A nanobody against a PqqD family chaperone

The target was a PqqD family peptide modification chaperone from Actinomycetota, possibly a single domain of it.

Target sequence: MTISADTVVGRADVVWRRTFDRVLVRVPGEGVVVELAGTAVALWDRVEQPCRFDDLCAELAGRHGADLGTVTADVAAAVGELTAGGVLDGG

Starting nanobody, numbered sequentially along the chain: QVQLVESGGGLVRTGGSLRLSCAASGSAFGKYTFKWYRQAPGLQREWIATITFNGIINYASSVEGRFTGSRENEETVYLYLNNLEPEDTAVYYCEVIDENTGETYWGQGTQVTVSS

Predicted structure:
Amino acid sequence: MTISADTVVGRADVVWRRTFDRVLVRVPGEGVVVELAGTAVALWDRVEQPCRFDDLCAELAGRHGADLGTVTADVAAAVGELTAGGVLDGG
Amino acid sequence: QVQLVESGGGLVRTGGSLRLSCAASGSAFGKYTFKWYRQAPGLQREWIATITFNGIINYASSVEGRFTGSRENEETVYLYLNNLEPEDTAVYYCEVIDENTGETYWGQGTQVTVSS
Repeated sequence: MTISADTVVGRADVVWRRTFDRVLVRVPGEGVVVELAGTAVALWDRVEQPCRFDDLCAELAGRHGADLGTVTADVAAAVGELTAGGVLDGG
Repeated sequence: QVQLVESGGGLVRTGGSLRLSCAASGSAFGKYTFKWYRQAPGLQREWIATITFNGIINYASSVEGRFTGSRENEETVYLYLNNLEPEDTAVYYCEVIDENTGETYWGQGTQVTVSS
């Protein structure tokens, strides 16, 4: 699935707890716990308010001094996985 | 070619803890996702945890709350096995997915034995 630049990414309605360096997310219905670490925490923090996909990528790339193309691919993979898992909403 | 080294298995009593490690080497530009599996004698291999290259960690319900995955660096992950029970006795395997190529590689396995 291709994520368009205009896609709004936000947090799904999940139970979560933020620690110093991790986020623990409990997805309703399956009892599955997803844990976010490293750059996934930065992504989670950024979508506390809904955010366009292109803005999300630009902000993460700019903050980490990283190549935008590489960051966009990595963020697309993470958003896709987290949306499929019920952690994020992608539109 | 990616080479995997698994370690950290052993014999422990019920309630004990172990730390398994999986280290991948070979690609200078590797983008690795690690998966942990286990297989007890006569049973099918069971997925237990995934640690993705982008920091998403998933656990099977059978180990949630007792096992903790972590990523030391781009090429090395750990699996902390806490509060072990005899039912956790198995050979534990690491699978590595090179996200750039789509190729997967398996380690040799490390034996974990939990005595009552």

All structures and outcomes here came from computation, and none was measured in an experiment.

In round 1, the nanobody mutation N58K in CDR2 improved predicted binding. The asparagine had only grazed target residues V33, V34 and E81. The lysine packed against the target's V32 and E81 and formed a salt bridge with E81, which sits on a helix. Its length and positive charge probably let it engage a carboxylate that asparagine could barely reach. Elsewhere in the binder, W47 settled against target V32, and Y59 gained a backbone hydrogen bond with target V33. This design became the reference, the running best on which the next mutation was made.

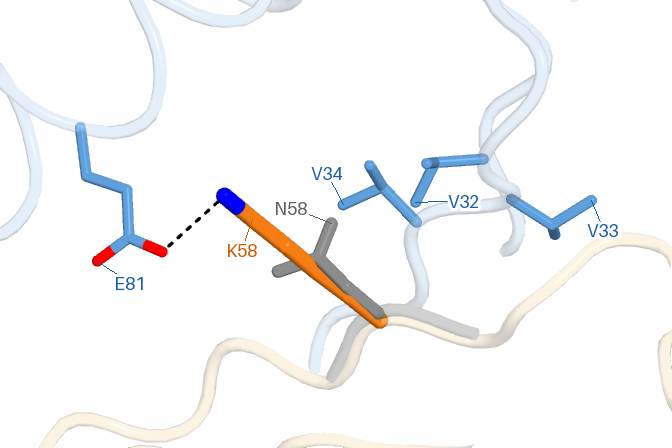
N58K with target V32, V33, V34 and E81, showing the old side chain in gray, the new one in orange and the target's residues in blue. Each close-up shows one of several predicted models, with close polar atoms joined by dashes; the text goes by what most predictions agree on, which may be fewer bonds.

Round 2 brought F34E in CDR1, which outperformed the reference in silico. Neither the phenylalanine nor the glutamate kept up any contact with the target, so the contacts did not explain the gain. An indirect effect on the nanobody's own shape was possible, but that was only a guess. The reference now carried both N58K and F34E.

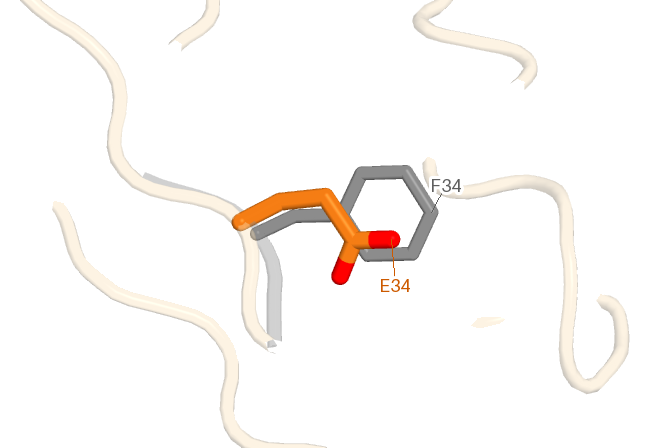
F34E, with no target residue close enough to be drawn.

With T104S in round 3, predicted binding was essentially unchanged. This CDR3 position had no lasting contact with the target as either threonine or serine, and the reference kept its threonine.

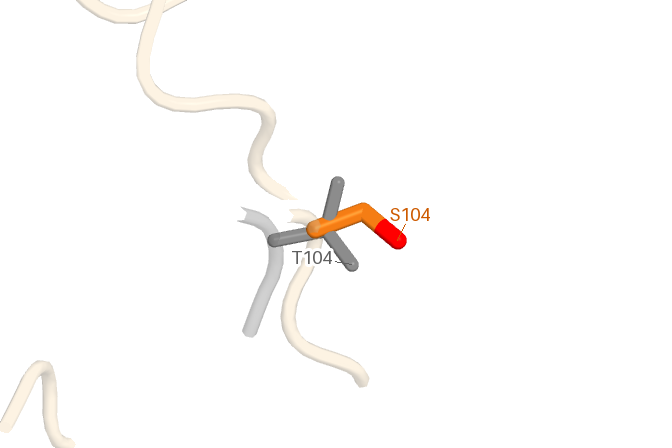
T104S, with no target residue within drawing distance.

In round 4, G30N in CDR1 was predicted to be tolerated. Asparagine added a polar side chain where glycine had none, but neither engaged the target. The mutation was not carried forward.

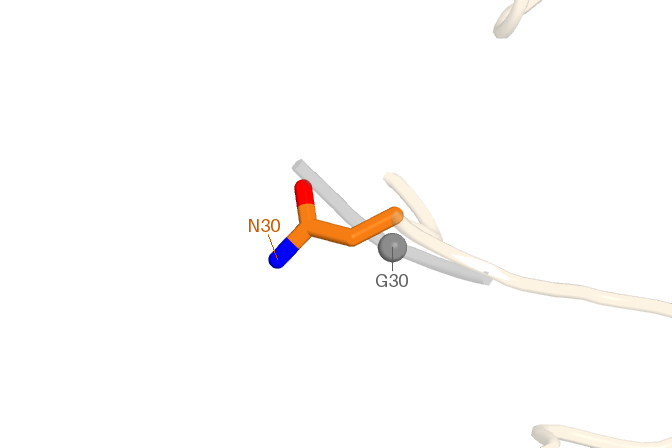
G30N, shown without target residues because none is close enough.

Round 5 changed the neighbouring residue with F29S, and the design performed about as well as the reference in silico. Trading an aromatic ring for a small hydroxyl group was a big chemical change, but neither made steady contact with the target. F29 stayed.

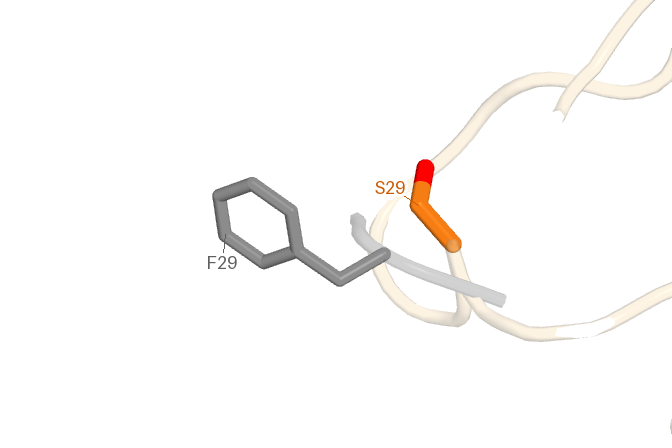
F29S, with no target residue near enough to draw.

Y59D, in round 6, greatly reduced predicted binding. In CDR2, the tyrosine had packed against E35 on a target strand and formed a hydrogen bond with it. Aspartate kept the backbone bond to target V33 but lost both interactions with E35, and it placed a negative charge beside that glutamate. Lost contact and repulsion together probably accounted for the size of the drop. New contacts from binder I56 to target L36, and from binder S61 to target G31, did not compensate. The tyrosine was retained.

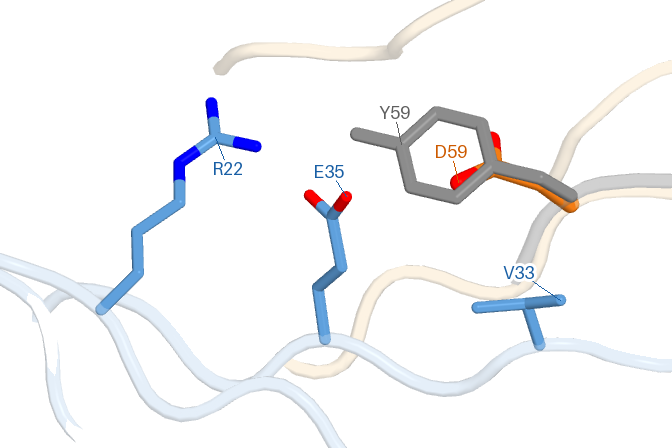
Y59D with target R22, V33 and E35.

Round 7 returned to CDR1 with G30S, which left predicted binding about where it was. Like asparagine before it, serine found no stable partner on the target, and the reference kept G30.

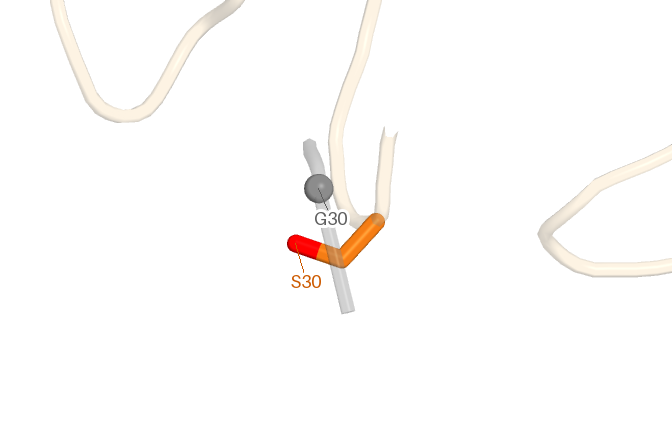
G30S, with no target residue close enough to appear.

In round 8, the CDR2 mutation G55R was predicted to be tolerated, with no clear advantage. The glycine had formed a backbone hydrogen bond with target A37. Arginine preserved that bond and also packed against A37, while binder I56 picked up contact with target L36. The position evidently had room for a long side chain, perhaps because its useful interaction ran through the main chain. The added contacts did not make a better design, and G55 remained.

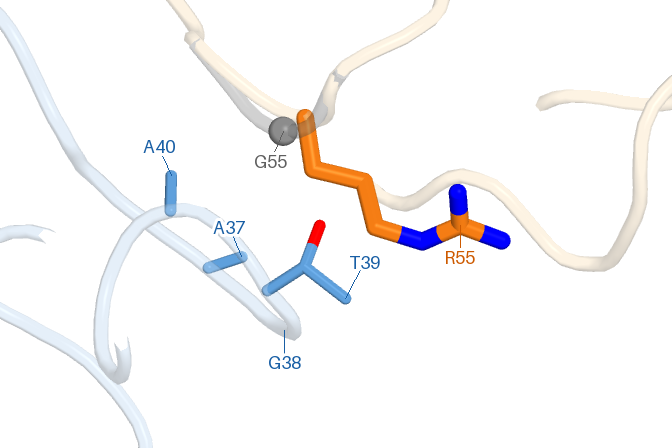
G55R with target A37, G38, T39 and A40.

Round 9 tested Y59Q, which underperformed the reference in silico. Glutamine only brushed target V32 and V33, without the tyrosine's backbone bond to V33 or its hold on E35. Further along the binder, framework residue E64 lost its salt bridge with target R26 and its packing against V33. Since glutamine is neutral, repulsion was not needed for a loss here; a flexible amide seemed unable to stand in for the tyrosine. The mutation was dropped.

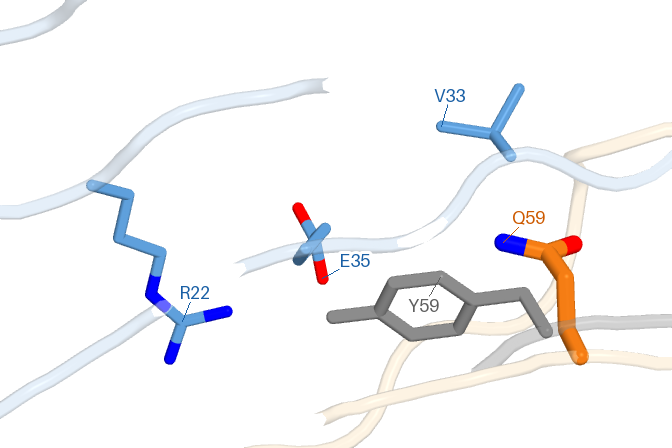
Y59Q with target R22, V33 and E35.

Predicted binding was reduced by K58N in round 10. This restored the original asparagine while leaving the binder's E34 in place. The salt bridge with target E81 disappeared, leaving only glancing contact with V33, V34 and E81. The lysine's advantage therefore held with either phenylalanine or glutamate at binder position 34, and K58 stayed in the reference.

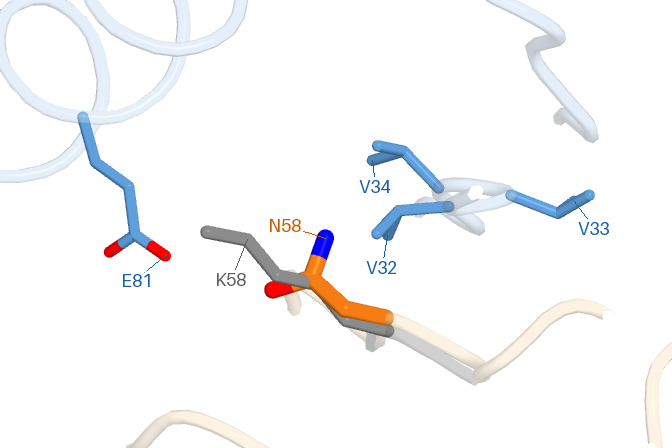
K58N with target V32, V33, V34 and E81.

In round 11, Y59F was predicted to be damaging. Phenylalanine differs from tyrosine only in lacking the hydroxyl group. It kept the backbone bond with target V33, yet both the hydrogen bond to E35 and the packing against it were gone. This suggested that the hydroxyl helped hold the ring against the glutamate, and that an aromatic ring alone was insufficient. Y59 was kept again.

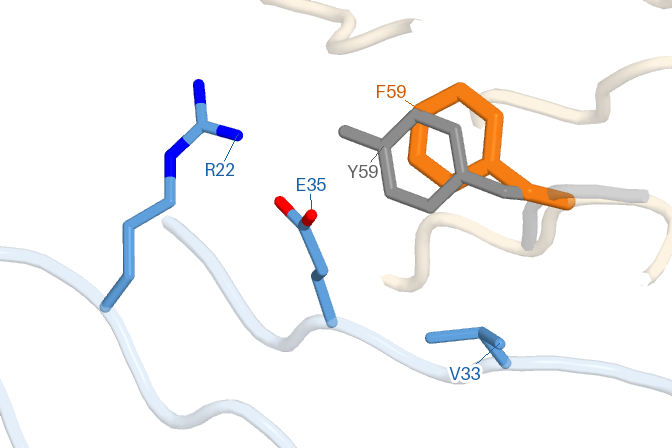
Y59F with target R22, V33 and E35.

Round 12 introduced I56R in CDR2, and the design underperformed by a wide margin in silico. The isoleucine had nestled against A78, E81 and L82 on a target helix. With arginine, no reliable binding pose emerged, so its contacts could not be described. A long, charged side chain was probably a poor fit for this largely nonpolar patch, even with the acidic E81 nearby. The reference did not change.

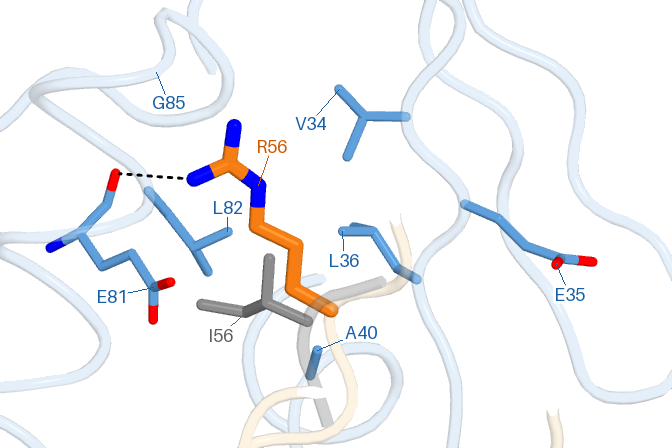
I56R with target V34, E35, L36, A40, E81, L82 and G85.

I56E put the opposite charge there in round 13, and predicted binding was greatly reduced. Again the model could not place the nanobody with confidence. Glutamate might have been repelled by target E81, but since both charges fared badly, the simpler inference was that the site needed hydrophobic packing and penalized burying a charge. The isoleucine stayed.

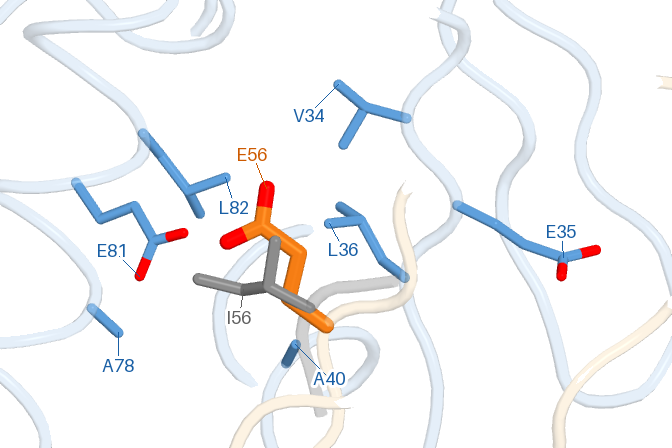
I56E laid onto the earlier design's pose, with target V34, E35, L36, A40, A78, E81 and L82.

For T101R in round 14, predicted binding showed no real change. Neither threonine nor the much longer arginine at this CDR3 position made sustained contact with the target. The mutation was set aside.

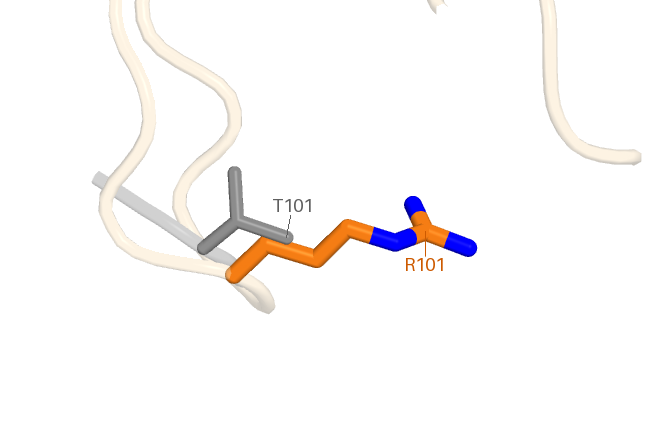
T101R, with no target residue in range to be drawn.

In round 15, N54D in CDR2 reduced predicted binding. The asparagine had rested against target A78. Aspartate gave that up and gained hydrogen bonds involving the backbone with target T39 and A40, while binder I56 added contact with target L36. However, the new carboxylate lay close to target D74, the salt bridge partner of binder K31. Repulsion between the like charges plausibly outweighed the new bonds, and N54 was retained.

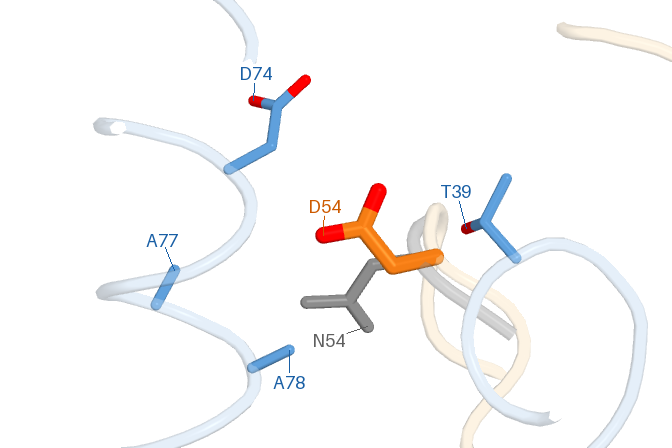
N54D with target T39, D74, A77 and A78.

I56M, in round 16, was predicted to be damaging, though less so than the charged replacements. Methionine still packed against target E81 and L82, but touched V34 in place of A78. Around it, binder T52 gained packing and a hydrogen bond with target E81, and binder N54 formed a backbone bond with target A40. Meanwhile, the salt bridges from binder K58 to target E81 and from binder E64 to target R26 were lost. Hydrophobicity alone seemed insufficient: the compact, branched isoleucine may have seated the loop in a way that the longer methionine did not. I56 remained.

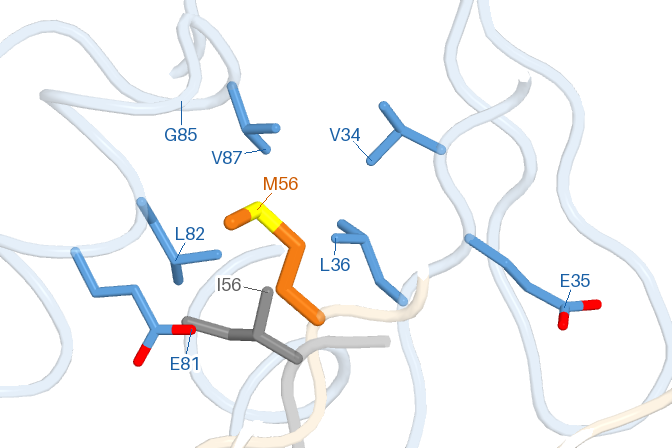
I56M with target V34, E35, L36, E81, L82, G85 and V87.

In round 17, K58S underperformed the reference in silico. Serine lost the salt bridge with target E81 and only skimmed V32, V33 and V34. Added packing of binder I56 on target L36 and binder S61 on target G31 did not make up for it. Like asparagine, serine is short and neutral, which supported the inference that this position benefited from reach and positive charge. The lysine stayed.

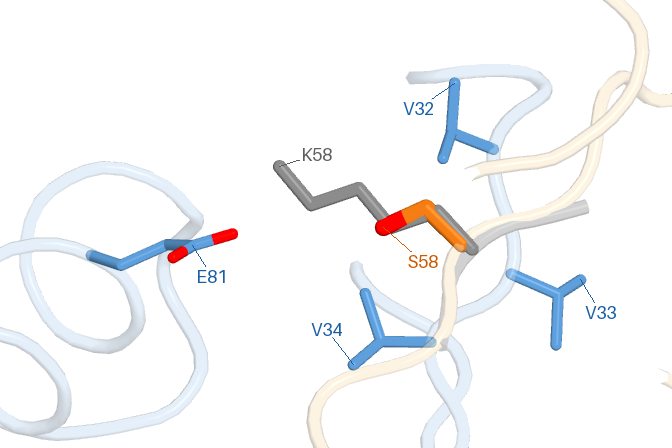
K58S with target V32, V33, V34 and E81.

The best design overall was the one from round 2, carrying N58K and F34E. Its predicted binding was greatly improved over the start, and its interface was modelled with confidence.

Final sequence: QVQLVESGGGLVRTGGSLRLSCAASGSAFGKYTEKWYRQAPGLQREWIATITFNGIIKYASSVEGRFTGSRENEETVYLYLNNLEPEDTAVYYCEVIDENTGETYWGQGTQVTVSS

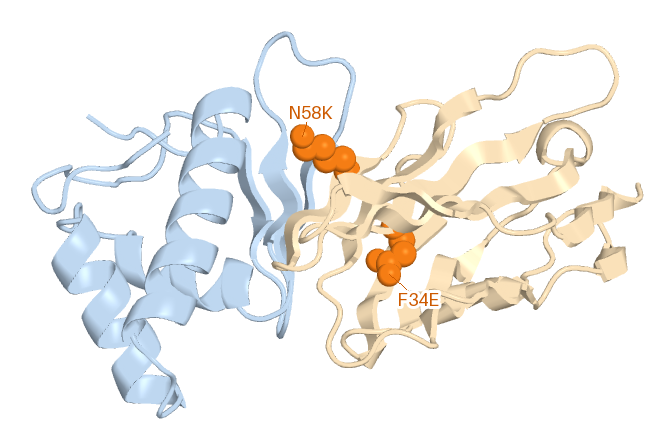
The whole final complex, with the target in pale blue, the binder in pale orange and the side chains that differ from the start as orange spheres.

Taken together, the predictions favored a binder whose CDR2 lay along the target's strand, with backbone hydrogen bonds from G55, I57 and Y59 to target A37, E35 and V33. On that footing, they favored a branched hydrophobic isoleucine at 56 against target A78, E81 and L82, a long, positive lysine at 58 for target E81, and a tyrosine at 59 offering both ring and hydroxyl to target E35. Neutral asparagine was preferred to aspartate at 54, and glutamate to phenylalanine at 34, the latter for no evident reason.

Around this core, binder K31 paired with target D74, while framework residues W47, E64 and G69 met target V32, R26 and R22, respectively, although none of these was mutated. The changes tried at binder positions 29, 30, 55, 101 and 104 made little difference. The predictions argued against either charge at 56, against acidic side chains at 54 or 59 beside the target's D74 and E35, and against giving up the salt bridge to E81 in exchange for contacts elsewhere.